# Designing a minibinder against a VapC toxin

The target is a VapC family toxin from an actinomycete type II toxin-antitoxin system. The binding site is a mostly helical surface where hydrophobic side chains lie beside glutamates and a short loop.

Target sequence: MTAVLDASAVLALLFGEPGAEAVVEHIASGAAISTVNLAEVATVLVRNDRDPRTVLDPLRAQVEVLPFTDADALTSAQLYPQVSARGLSLGDRVCLALARRLEAPAVTAEHLWSDLELDVRIDTIRTRQR

Starting binder, 80 residues: DERFARFLRFLLRAFRKGFIFNPEEILRRFVRRELERRGGEDTEELIRALEEFKRSISEDSPRGRRWRRFLDELIEELRQ

Folding the sequences together gives this model.
Amino acid sequence: MTAVLDASAVLALLFGEPGAEAVVEHIASGAAISTVNLAEVATVLVRNDRDPRTVLDPLRAQVEVLPFTDADALTSAQLYPQVSARGLSLGDRVCLALARRLEAPAVTAEHLWSDLELDVRIDTIRTRQR
Amino acid sequence: DERFARFLRFLLRAFRKGFIFNPEEILRRFVRRELERRGGEDTEELIRALEEFKRSISEDSPRGRRWRRFLDELIEELRQ
Repeated sequence: MTAVLDASAVLALLFGEPGAEAVVEHIASGAAISTVNLAEVATVLVRNDRDPRTVLDPLRAQVEVLPFTDADALTSAQLYPQVSARGLSLGDRVCLALARRLEAPAVTAEHLWSDLELDVRIDTIRTRQR
Repeated sequence: DERFARFLRFLLRAFRKGFIFNPEEILRRFVRRELERRGGEDTEELIRALEEFKRSISEDSPRGRRWRRFLDELIEELRQ
């Protein structure tokens, strides 16, 4: 079953943060990521003095990388009223748009996504800190 | 089971390719979750799977030797 990973989920995997094990399970069962969210991950790697190609090329062999389409752009805009008060970025809405298009869960490290009333199933890889 | 085997195969690839920066913690968290899912039972089965995984890691490099030591520690924790 395909799941759609946002940038925070992939970063948790790459840096071994809490919840990374759930991301591995999603990838092993089939996972996709938008090119926009991949760009976000690549940018974080650059800021951390890592070569994005060395890190992401092996990862891209394990996940399906899908383009951000015209339709996804419109869907991301339609999501804005539902998520803007919670501070979700364009990249977050891109992930949600892809998840809606694939009829698949969106996988994230961000707790706030679970509080949203969306057409998209949300799978948060970490519990809220206590 | 097949879920644990798929997880270990992914980690082996990630280890060999070097694209995950802290795979030890990922494995430790997964094993803990597997024990919880199994109600604390079948520890010997997990140990056998981890021992097989350890045998697939070369001891010819410092990184491989570090991983093998980590796996020994994890297996010992499961035996307690």

The binder meets the site with two helices and their connecting loop. Each variant is compared with the template, the best design so far. All structures, and all judgments of whether binding rises, falls or holds, are computed rather than measured.

## F21→E

Per the model, F21→E probably boosts affinity. The binder's loop phenylalanine packs against target L14, F15, L45, R50 and V55. Glutamate keeps the F15 contact and a backbone hydrogen bond to L14, and forms a salt bridge with R50. That charge pairing appears to outweigh the lost packing. This variant becomes the template.

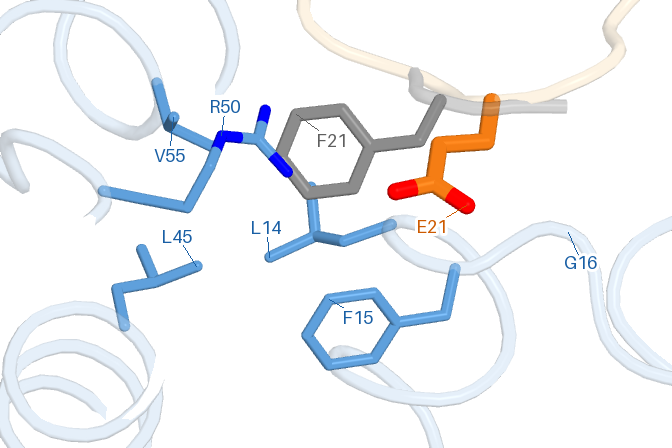
F21→E near target L14, F15 and R50, with the old side chain gray, the new one orange and target residues blue. Here and below, any dashes link polar atoms that lie close in one sampled model; the description keeps to bonds found in a majority of the models.

## F7→N + R13→Q + E21→G

This variant is predicted to perform far worse than the template, and it has no reliable pose. In the template, F7 covers target E21, V24 and E25, R13 hydrogen-bonds to target Q62, and binder E21 pairs with target R50. Losing the ring or either charge could be responsible.

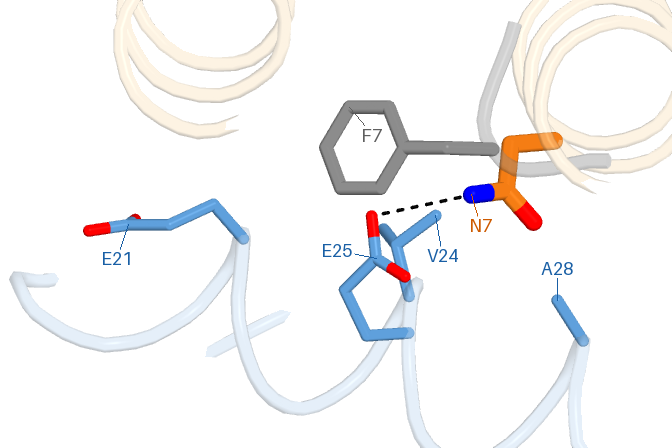
F7→N beside target E21, V24, E25 and A28.

## R3→H + R13→E + I26→F

In a phrase, the prediction here is much worse. The model cannot place the binder with confidence. The substitutions remove R3's salt bridge to target E25, reverse the charge next to target Q62, and put a ring where I26 fits against target G16, A20 and E21. Crowding is plausible but is not isolated.

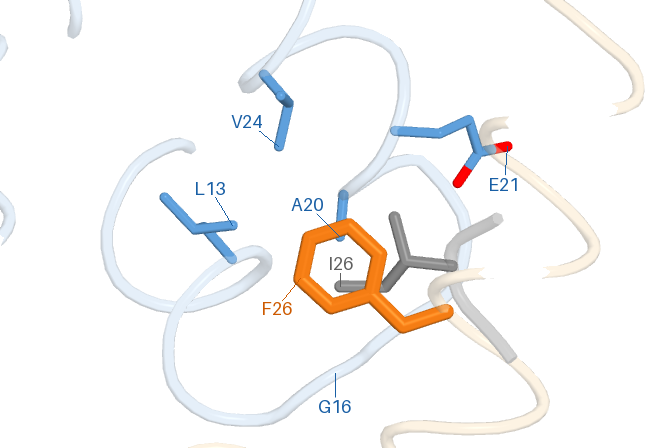
I26→F beside target G16, A20 and E21.

## R6→W + F19→I + E21→W

Consider R6→W + F19→I + E21→W, which is expected to hurt binding badly. No dependable pose emerges. The template uses R6 to hydrogen-bond to the backbone of target A28, F19 to cover target V55, P58 and L59, and E21 to pair with target R50. All three interactions are put at risk together.

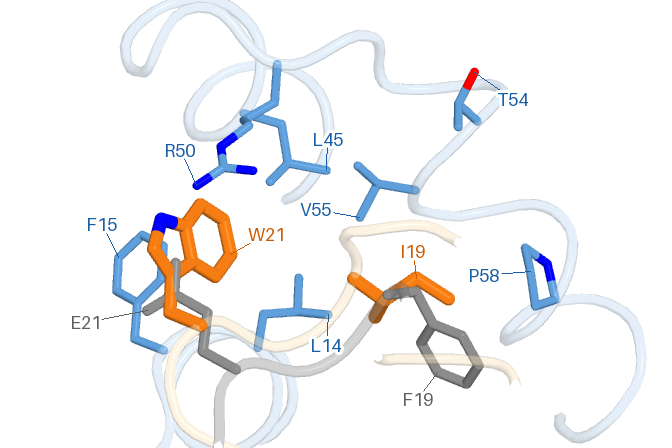
F19→I and E21→W near target F15, R50, V55 and P58.

## E21→Q + R33→F

By the model's account, this pair probably lowers affinity sharply. The binder's placement becomes uncertain. Glutamine resembles glutamate in shape but cannot form the salt bridge to target R50, and phenylalanine cannot replace R33's bridge to target E25. Losing both charge pairs is a likely explanation.

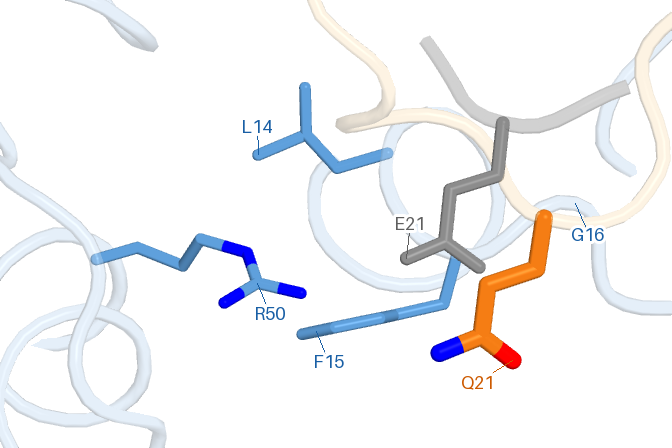
E21→Q near target L14, F15 and R50.

## R3→L + I20→V + E21→D

Against the target, this variant is predicted to outperform the template. Position 3 trades its salt bridge with target E25 for packing on target A28 and S29. V20 still touches target L13, and the shorter D21 keeps all the glutamate's contacts, including the R50 bridge. Binder F10 also gains target L59. No single substitution can take the credit, and all three enter the template.

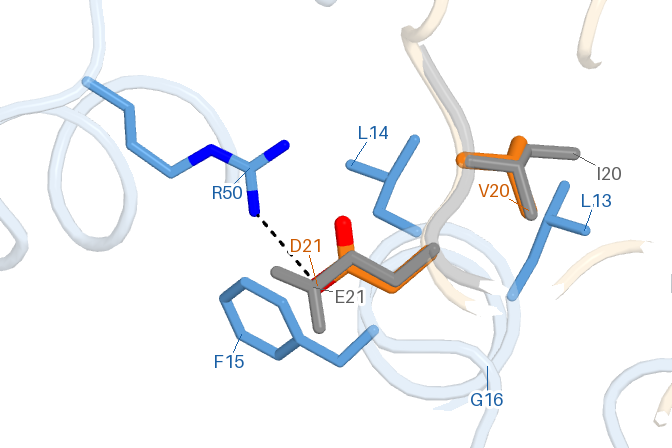
E21→D and I20→V near target L13, L14, F15 and R50.

## V20→L

In a word, the forecast for V20→L is neutral. Leucine keeps valine's contact with target L13 and also reaches L14, without evident benefit. The position seems tolerant of different aliphatic side chains, and the template keeps valine.

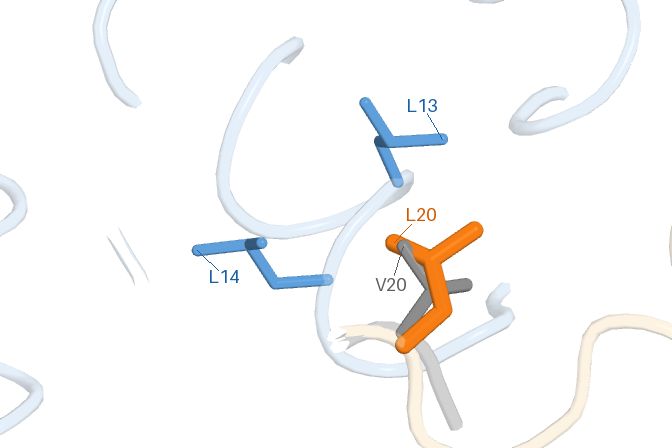
V20→L beside target L13 and L14.

## F30→L

Take F30→L, which is predicted to weaken binding. Leucine touches target E21 and V24 as well as E25, phenylalanine's only partner. However, binder L3 loses target A28 and S29, while binder F7 shifts from target E21 to A28. The ring may help hold the first helix in place, so extra local contacts need not mean a better interface.

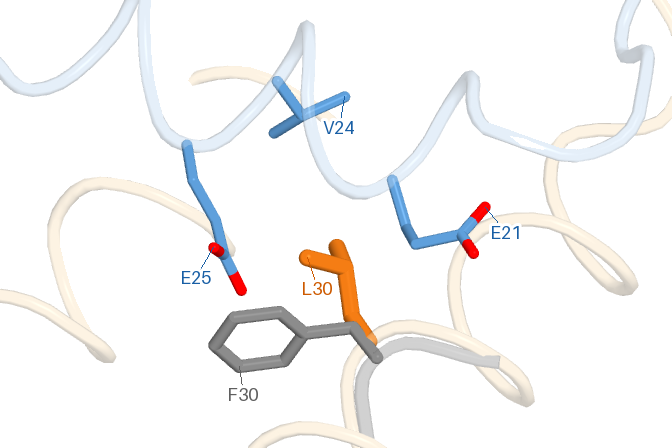
F30→L beside target E21, V24 and E25.

## L3→V + F7→W + R13→P

The model indicates that this set probably lowers affinity greatly. V3 and P13 make no lasting target contact, W7 retains only target E25, and binder F10 loses target L13 and L59. Much of the first helix's packing disappears. Proline, which disrupts helical hydrogen bonding, is a reasonable suspect, though the other substitutions may contribute.

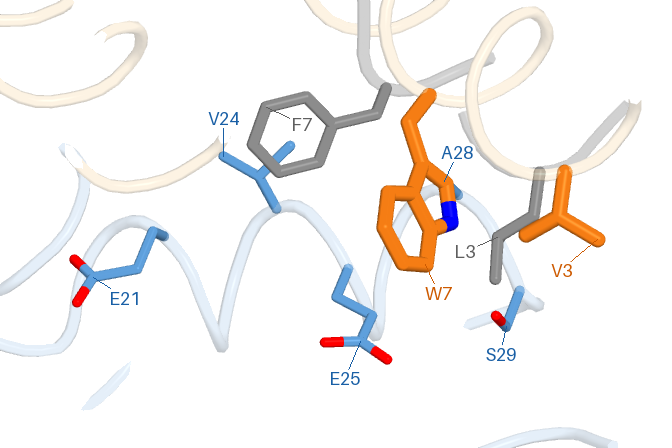
F7→W and L3→V near target V24, E25, A28 and S29.

## N22→T + I26→L

This variant is expected to fare far worse than the template, and no trustworthy pose is found. Binder N22 only grazes target F15, while I26 rests on target G16, A20 and E21. Leucine's different branching may fit poorly, or threonine may reshape the loop. The contacts do not settle which.

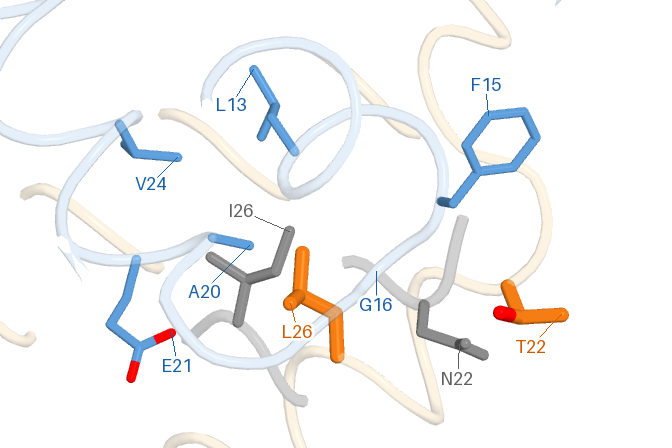
I26→L and N22→T near target F15, G16, A20 and E21.

## L3→R + I26→V

Summed up in a word, the prediction is worse. R3 regains the salt bridge to target E25 but gives up A28 and S29, while V26 keeps isoleucine's partners. Binder R6 loses its hydrogen bond to target A28, and F10 loses target L59. The restored bridge apparently cannot offset these losses, although valine's smaller size may also matter.

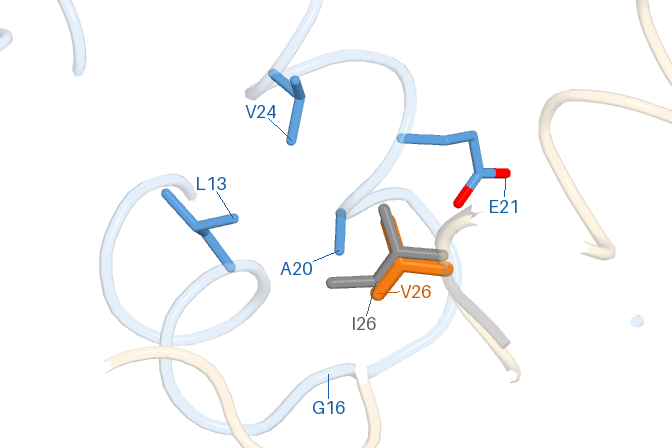
I26→V beside target G16, A20 and E21.

## R6→Q

Turn to R6→Q, which is computed to hurt binding. Glutamine still packs on target A28 but lacks arginine's hydrogen bond to that residue's backbone, and binder L3 loses target S29. Arginine's reach probably helps secure this end of the helix.

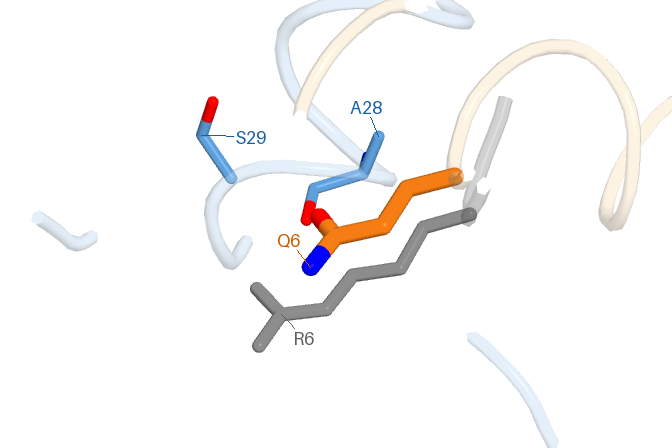
R6→Q beside target A28 and S29.

## L3→T + R29→H

Per the model, this pair probably reduces affinity steeply. The binder has no convincing pose. In the template, R29 hydrogen-bonds to the backbone of target G16 and E17, packs on P18 and forms a salt bridge with target E21. Histidine, shorter and mostly uncharged, is unlikely to do all this. Threonine also offers target A28 and S29 less nonpolar surface, so the cause may be shared.

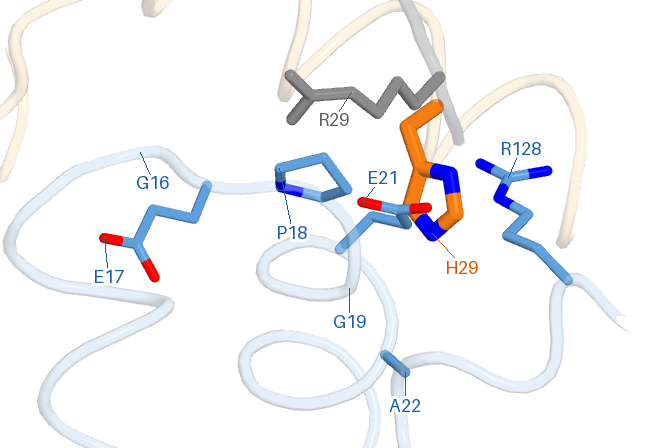
R29→H, laid onto the earlier design's pose, near target G16, E17, P18 and E21.

## F10→H

The F10→H variant is predicted to perform far below the template, with no credible pose. Phenylalanine sits among target L13, V24, I27, L59 and Q62, a largely hydrophobic patch. Burying a smaller, polar ring there is probably costly. As a lone substitution, this is good evidence that F10 anchors the modelled interface.

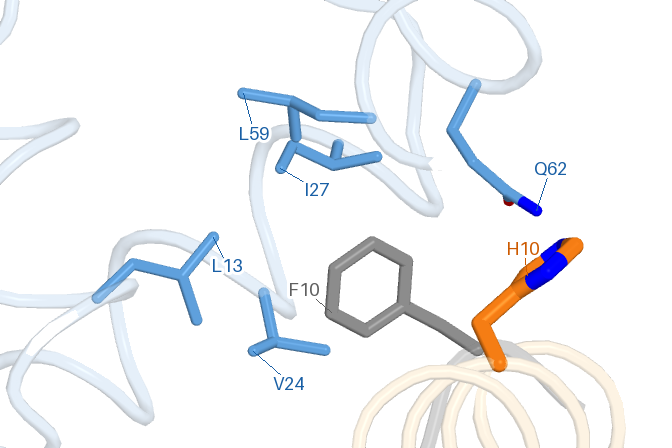
F10→H, laid onto the earlier design's pose, among target L13, V24, I27, L59 and Q62.

## F30→Y + E36→R

If one word must describe this prediction, it is better. Tyrosine keeps an aromatic ring against target E25 and adds packing on target E21, while binder L3 also gains E25. Position 36 makes no steady target contact before or after, though arginine might suit the acidic site from a distance. The two effects cannot be separated, and both substitutions join the template.

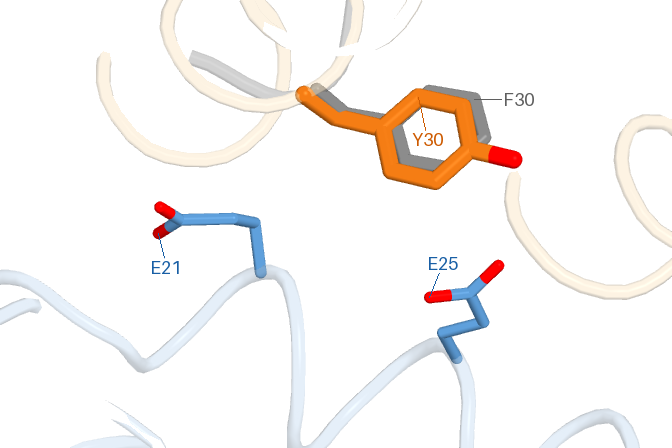
F30→Y beside target E21 and E25.

## L3→I + R33→F

Now for L3→I + R33→F, which is expected to harm binding severely. Isoleucine keeps target A28 and S29 but loses E25. F33 makes no stable target contact, so the salt bridge to E25 is gone, and binder R29 loses target P18. The missing bridge is a likely cause, though it is not tested alone.

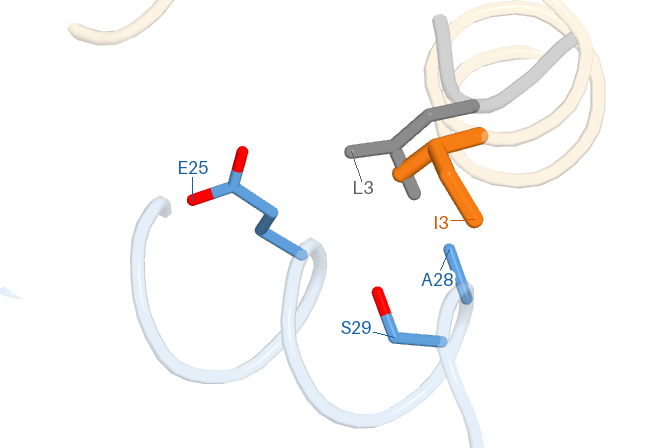
L3→I beside target E25, A28 and S29.

## The resulting design

The best design carries R3→L + I20→V + F21→D + F30→Y + E36→R. It is predicted to bind far better than the start, with a confidently modelled interface.

Final sequence: DELFARFLRFLLRAFRKGFVDNPEEILRRYVRRELRRRGGEDTEELIRALEEFKRSISEDSPRGRRWRRFLDELIEELRQ

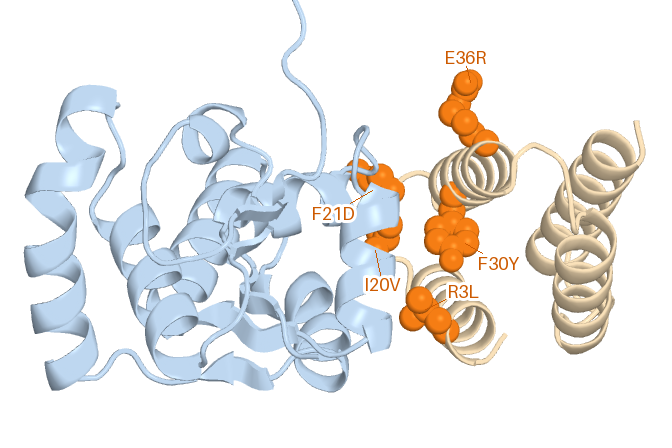
The final complex, with the target pale blue, the binder pale orange and side chains that differ from the start as orange spheres.

## What this target wants

The predictions favor a hydrophobic center bordered by complementary charges. Binder F10 fills the patch around target L13, V24 and L59, flanked by F7 and F19. Position 21 suits an acid facing target R50, while arginines at 29 and 33 pair with target E21 and E25. R6 hydrogen-bonds to the backbone of target A28, and R13 to target Q62. The best design also has leucine at 3, isoleucine at 26 and an aromatic ring at 30, while position 20 accepts valine or leucine.

The clearest things to avoid are a polar ring at 10, glutamine at 6 and leucine at 30, each unfavorable alone in the model. Changing F7, R13, F19, I26, R29 or R33, or removing the acid at 21, also looks risky, but that evidence comes only from combined substitutions.